Mutating a minibinder against the small subunit of exodeoxyribonuclease 7

A lone tyrosine stands out among the leucines, isoleucines and polar side chains of this helical binding site. The target is the small subunit of exodeoxyribonuclease 7 from unclassified Gammaproteobacteria, and the binder is an 89-residue miniprotein with three helices. All structures and binding outcomes here are computed, and none has been measured.

Target sequence: MNKKSKNPLSTFENDLQKMQTILEDIESNELNLEETIEKYKLGIELSKRCQKALEEAQQKIKIVSNEQKK

Starting binder: PLEDMTFEEILKEIKKEAKDEKELLILLSTYLFPYFAVKLEKMKEKIKKMIDKDPKLSEKEKIKMKKEIEEMYEEFYEEYVKNIKKLMQ

Every mutation is in the binder. Each mutant is made from, and compared with, the incumbent, meaning the best design so far.

1. Do asparagine in place of Ile26, threonine in place of Phe36 and glycine in place of Ile47 leave binding unchanged? In the binder's second helix, Ile26 has no steady partner, Phe36 packs against target Leu16, Met19 and Ser47, and Ile47 against target Thr36, Ile37 and Tyr40. Prediction: yes, about unchanged, so the incumbent stays. Thr36 keeps only target Met19, while Asn26 and Gly47 merely graze the target. New contacts from the third helix may offset the lost packing.

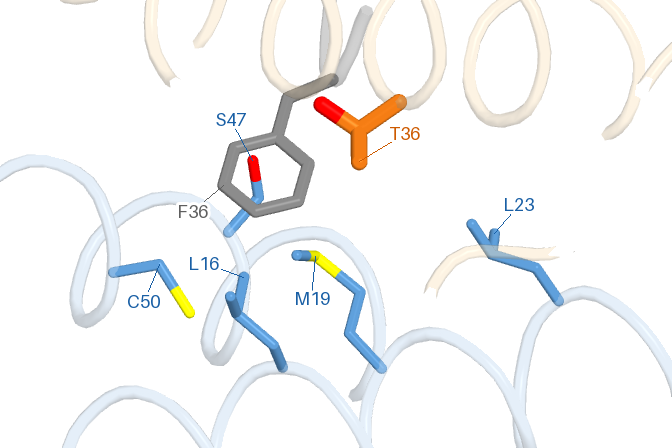
Threonine in place of Phe36 near target Leu16, Met19 and Ser47, with the old side chain gray, the new one orange and target residues blue. Dashes in these pictures mark polar contacts in a single prediction; the discussion ignores those that don't recur across predictions.

2. Explain whether alanine in place of Ser29 and lysine in place of Phe36 gain or lose affinity. Ser29 brushes target Leu54, and Phe36 lies against target Leu16, Met19 and Ser47. Prediction: the mutant loses affinity and is dropped. Ala29 packs against target Leu54, and Lys36 lies along target Met19 and Leu23, hydrogen-bonding to Gln20. Binder Leu28 and Phe33 both lose target Leu54, which may explain the cost.

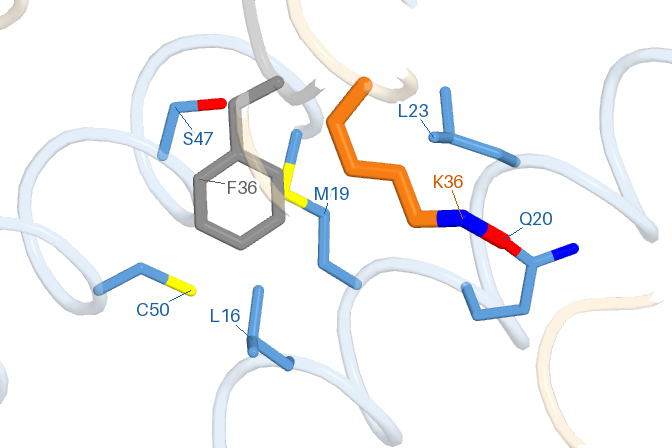
Lysine in place of Phe36, with target Leu16, Met19, Gln20, Leu23 and Ser47.

3. Would tryptophan in place of Leu32, phenylalanine in place of Leu40 and lysine in place of Ile47 alter binding? Leu32 touches target Phe12 and Leu16; Leu40, target Met19, Gly43 and Ile44; and Ile47, target Thr36, Ile37 and Tyr40. Prediction: yes, binding is weaker, and the incumbent stands. Both aromatics reach more of the target, but Lys47 keeps only target Thr36, and binder Phe33 and Met43 lose packing. Crowding, or a charge on a largely nonpolar patch, could be responsible.

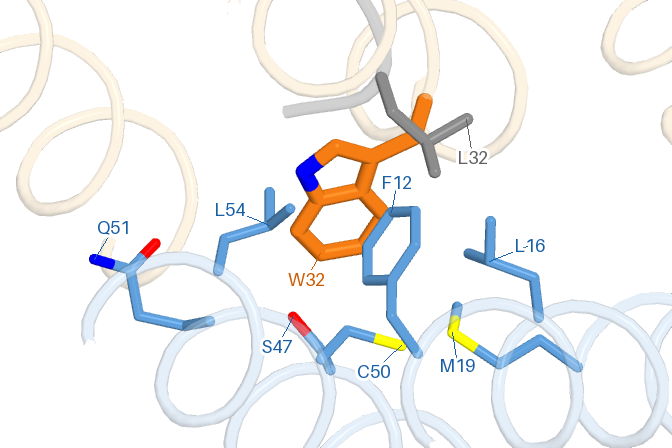
Tryptophan in place of Leu32, with target Phe12, Leu16, Met19, Cys50 and Leu54.

4. With aspartate in place of Glu21 and phenylalanine in place of Lys44, should the binder keep, gain or lose binding? Glu21 skims target Leu9, and Lys44 rests on target Tyr40. Prediction: it likely keeps it, without displacing the incumbent. Asp21 meets target Ile61, and Phe44 still rests on target Tyr40, suggesting that either a ring or lysine's hydrocarbon stem serves there.

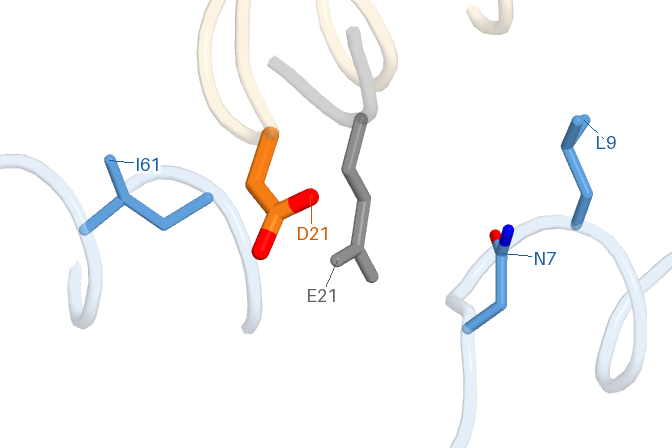
Aspartate in place of Glu21, with target Asn7, Leu9 and Ile61.

5. Will glutamate in place of Leu40 and alanine in place of Leu87 let the binder engage more strongly? Leu40 sits against target Met19, Gly43 and Ile44, while Leu87, in the third helix, grazes target Gln58. Prediction: no, about as strongly, and neither mutation is kept. Ala87 still grazes the same residue. Glu40 trades packing for a hydrogen bond to target Ser47, which perhaps compensates.

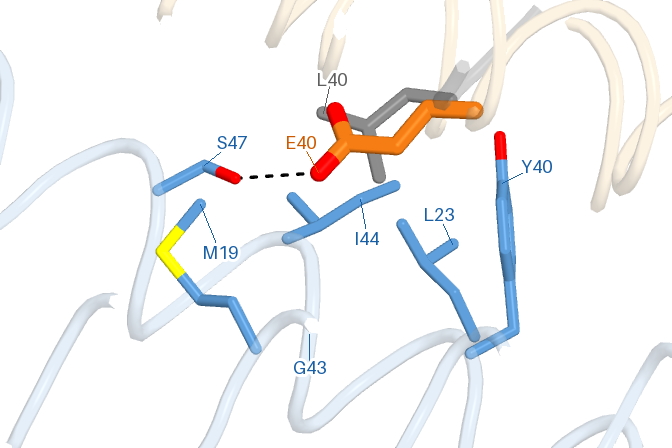
Glutamate in place of Leu40, with target Met19, Gly43, Ile44 and Ser47.

6. Is there reason to worry that lysine in place of Phe36 and methionine in place of Leu87 might wreck binding? Phe36 covers target Leu16, Met19 and Ser47, and Leu87 only brushes target Gln58. Prediction: no, binding should improve, and this becomes the incumbent. Lys36 packs against target Met19 and hydrogen-bonds to Ser47 and Gln51. Met87 lies against target Leu54 and Gln58, with a backbone hydrogen bond to the latter. The same lysine points elsewhere in mutant 2, so its value seems to depend on context.

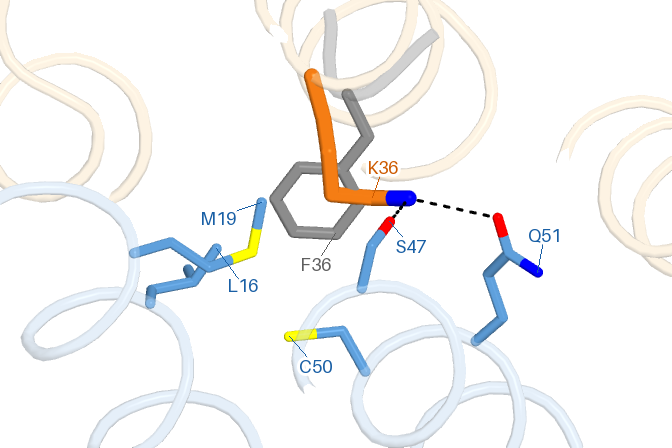
Lysine in place of Phe36, with target Met19, Ser47 and Gln51.

7. Do phenylalanine in place of Leu28 and leucine in place of Lys46 leave binding unchanged? Leu28 touches target Phe12 and Leu54. Lys46 hydrogen-bonds to target Asn29 and the backbone of target Ile26. Prediction: no, binding falls sharply, and the mutant is discarded. Phe28 leaves target Leu54 for Leu9 and Glu13, keeping Phe12, and the Leu46 side chain cannot form hydrogen bonds. Either change could account for the fall.

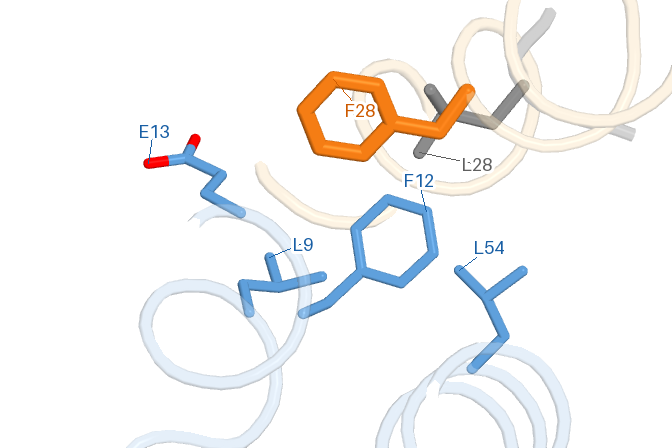
Phenylalanine in place of Leu28, with target Leu9, Phe12, Glu13 and Leu54.

8. Explain whether glutamate in place of Lys22, tyrosine in place of Leu25 and alanine in place of Ser29 gain or lose affinity. Leu25 packs against target Leu9, Leu54, Ala57, Gln58 and Ile61, while Lys22 and Ser29 skim target Ile61 and Leu54, respectively. Prediction: the mutant gains affinity and takes over as incumbent. Tyr25 keeps the same partners, and Glu22 and Ala29 make only glancing contact. The ring may fill this broad patch better, though its effect is not isolated.

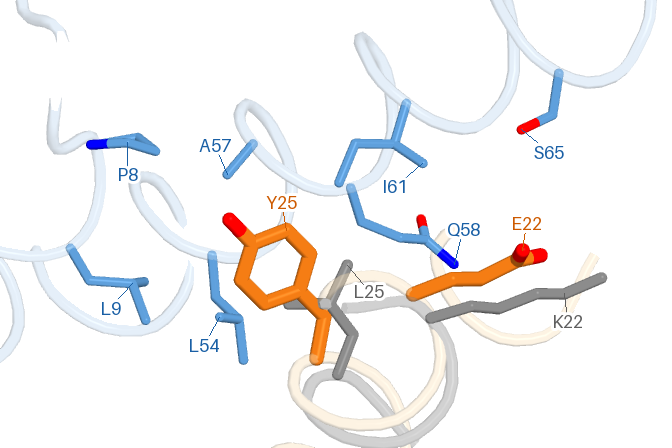
Tyrosine in place of Leu25 and glutamate in place of Lys22, with target Leu9, Leu54, Ala57, Gln58, Ile61 and Ser65.

9. Would isoleucine in place of both Thr30 and Lys39, with glutamate in place of Tyr80, alter binding? Thr30 has no steady partner, Lys39 touches target Leu23, and Tyr80 touches target Gln51. Prediction: no, binding is essentially the same, and the incumbent remains. Ile30 stays clear of the target and Glu80 keeps target Gln51. Ile39 adds target Met19 as binder Phe7 loses it, possibly an even exchange.

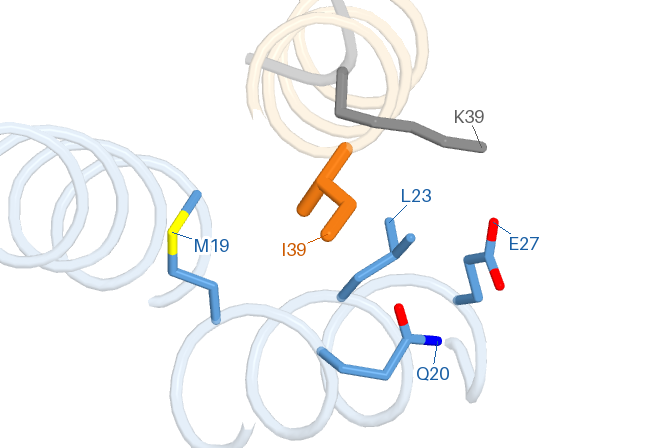
Isoleucine in place of Lys39, with target Met19 and Leu23.

10. With histidine in place of Lys15 and alanine in place of Phe33, should the binder keep, gain or lose binding? Lys15, in the first helix, forms a salt bridge with target Glu13. Phe33 packs against target Phe12, Gln51 and Leu54. Prediction: it likely loses a great deal, and is set aside. His15 retains a hydrogen bond to target Glu13, but Ala33 has no steady contact. The space vacated by the ring is the likelier cause.

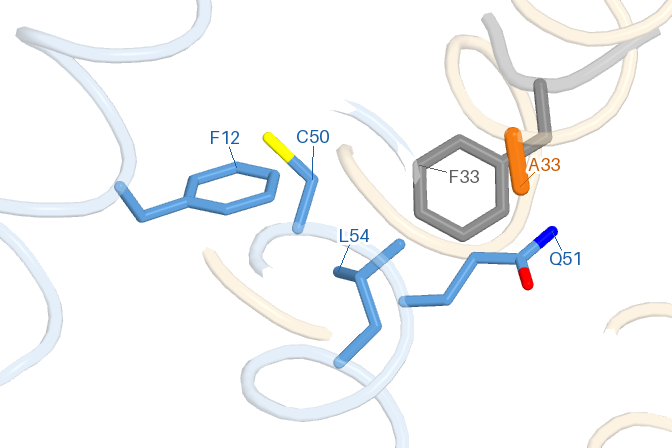
Alanine in place of Phe33, with target Phe12, Cys50, Gln51 and Leu54.

11. Will alanine in place of Leu11 and glutamate in place of Lys46 let the binder engage more strongly? Leu11 rests on target Glu13, and Lys46 hydrogen-bonds to target Ile26 and Asn29. Prediction: no, less strongly, so the incumbent holds. Ala11 just reaches target Leu16, and Glu46 loses steady contact. A carboxylate cannot donate the hydrogen bonds that lysine can. Together with mutant 7, this suggests a need for a donor at position 46.

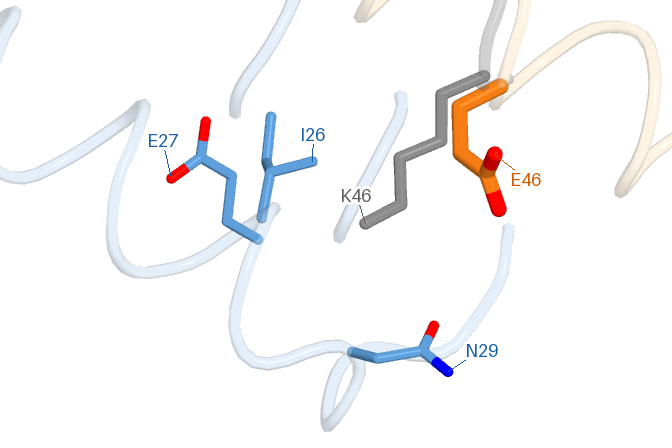
Glutamate in place of Lys46, with target Ile26, Glu27 and Asn29.

12. Is there reason to worry about tryptophan in place of Leu28 and tyrosine in place of Asn83? Leu28 contacts target Phe12 and Leu54, and Asn83 contacts target Gln51. Prediction: yes, binding worsens greatly, and neither mutation is kept. Tyr83 spreads across target Gln51, Leu54 and Glu55. Trp28 abandons target Leu54 for Leu9 and Glu13, as Phe28 does in mutant 7, hinting that a ring fits poorly in leucine's space.

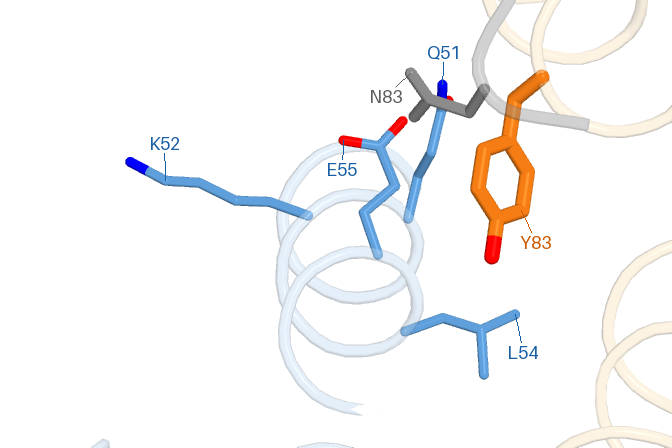
Tyrosine in place of Asn83, with target Gln51, Leu54 and Glu55.

13. Do isoleucine in place of Met72 and glutamine in place of Glu79 leave binding unchanged? In the third helix, Met72 lies against target Tyr40 and Lys41, and Glu79 against target Lys48. Prediction: yes, about unchanged, and the incumbent stays. Ile72 keeps both partners and adds target Ile44, while Gln79 loosens from target Lys48. These changes may cancel, or each may matter little.

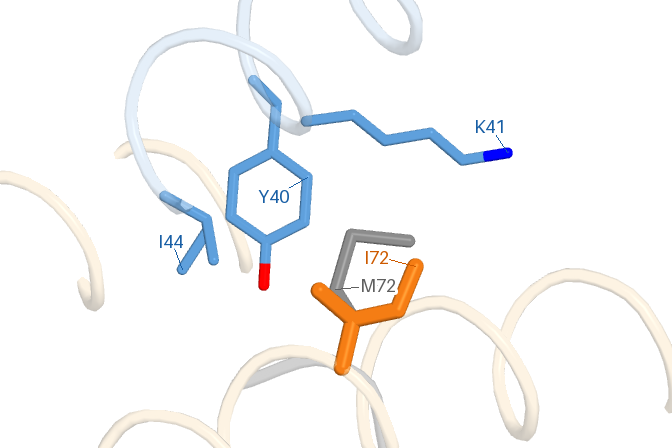
Isoleucine in place of Met72, with target Tyr40, Lys41 and Ile44.

14. Explain whether phenylalanine in place of Tyr73 and methionine in place of Asn83 gain or lose affinity. Tyr73 grazes target Tyr40, and Asn83 rests on target Gln51. Prediction: the mutant loses much affinity and is dropped. Phe73 remains marginal, and Met83 touches target Gln51 and Glu55, while binder Lys36 loses its hydrogen bond to target Ser47. With mutant 12, this suggests that position 83 suits a small polar residue, although both results involve a second mutation.

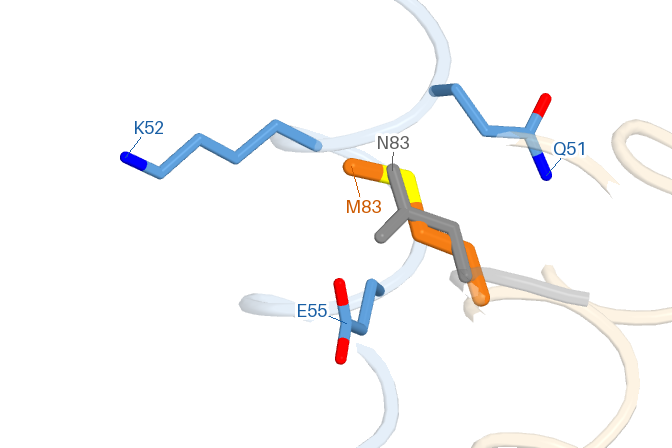
Methionine in place of Asn83, with target Gln51, Lys52 and Glu55.

15. Would histidine in place of Leu40, glutamate in place of Ile47 and leucine in place of Met72 alter binding? All three original residues pack against target Tyr40, with Ile47 also covering target Thr36 and Ile37. Prediction: yes, binding is far weaker, and the incumbent stands. The model finds no reliable arrangement of the complex, so new contacts cannot be read. Charge at position 47 is a suspect, since the mutant with lysine there also suffers and the one with glycine does not.

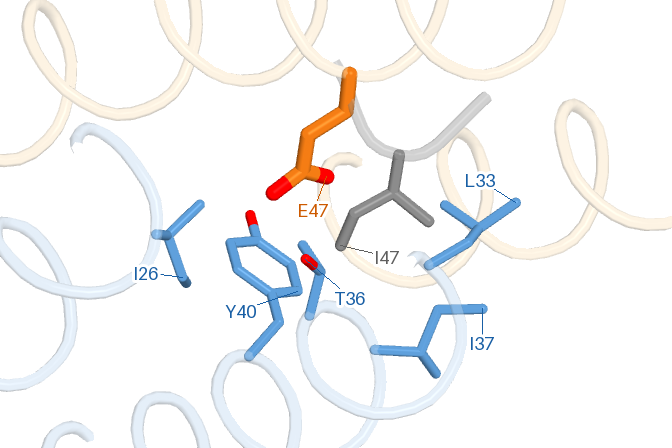
Glutamate in place of Ile47, with target Thr36, Ile37 and Tyr40.

16. With valine in place of Tyr35 and aspartate in place of Glu75, should the binder keep, gain or lose binding? Tyr35 has no steady partner, and Glu75 only skims target Lys48. Prediction: it likely gains, and becomes the incumbent. Asp75 forms a salt bridge with target Lys48, and binder Phe33 picks up target Cys50. The shorter acid may place its charge better, though Val35, also without steady contact, could help indirectly.

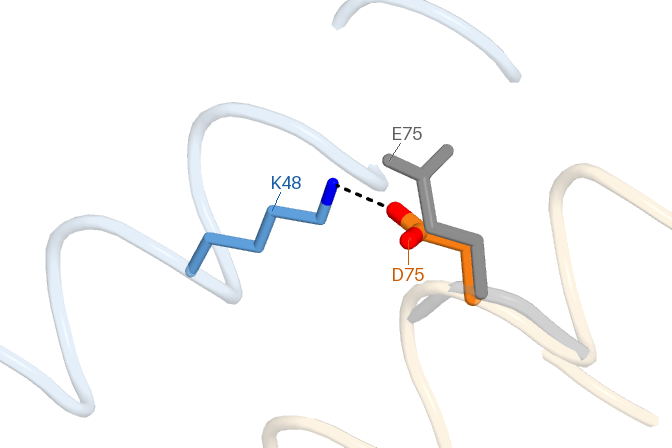
Aspartate in place of Glu75, with target Lys48.

17. Will glycine in place of Tyr31, isoleucine in place of Lys39 and alanine in place of Lys44 let the binder engage more strongly? Tyr31 has no steady partner, Lys39 touches target Leu23, and Lys44 brushes target Tyr40. Prediction: no, about as strongly, so the incumbent is retained. Gly31 stays off the target, Ala44 packs against target Tyr40, and Ile39 again takes up target Met19 as binder Phe7 leaves it. These positions appear tolerant.

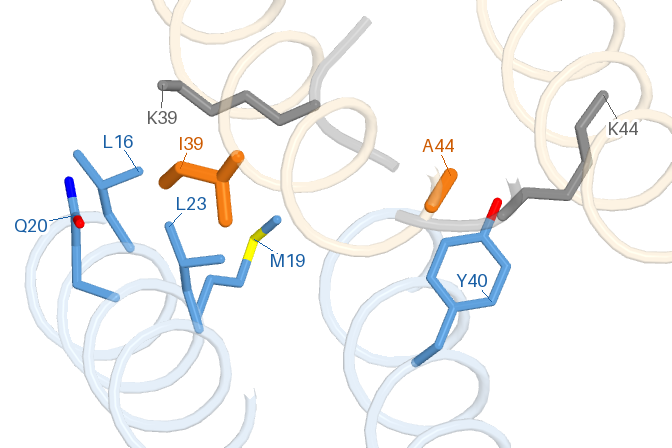
Isoleucine in place of Lys39 and alanine in place of Lys44, with target Met19, Leu23 and Tyr40.

The best design overall is mutant 16, which also inherits the mutations of mutants 6 and 8. It carries Glu22, Tyr25, Ala29, Val35, Lys36, Asp75 and Met87. It is predicted to bind far better than the starting design, and its interface is modelled with confidence.

Final binder: PLEDMTFEEILKEIKKEAKDEEELYILLATYLFPVKAVKLEKMKEKIKKMIDKDPKLSEKEKIKMKKEIEEMYEDFYEEYVKNIKKMMQ

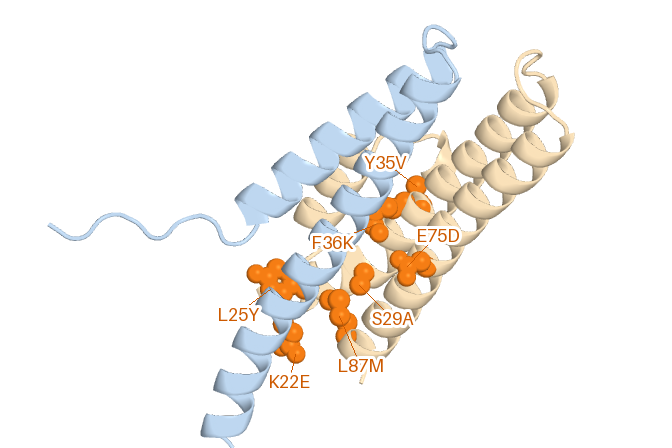
The final complex, with the target pale blue, the binder pale orange and side chains that differ from the start as orange spheres.

The predictions favor a long strip of nonpolar packing, led by the binder's second helix. At one end, binder Tyr25, Leu28, Phe33 and Met87 converge on target Leu54, with Leu28 and Phe33 also meeting target Phe12. At the other, binder Leu40, Met43, Ile47, Ile69 and Met72 surround target Tyr40. Polar residues secure the strip: binder Lys46 at target Asn29, Lys36 at target Ser47 and Gln51, Asn83 at target Gln51 and Glu55, and Asp75 at target Lys48. Binder positions 39 and 44 seem forgiving.

Because every mutant combines mutations, the cautions are inferences. The predictions favor avoiding aromatic rings at binder position 28, loss of the ring at 33, loss of the lysine at 46, charge at 47 and large nonpolar or aromatic side chains at 83.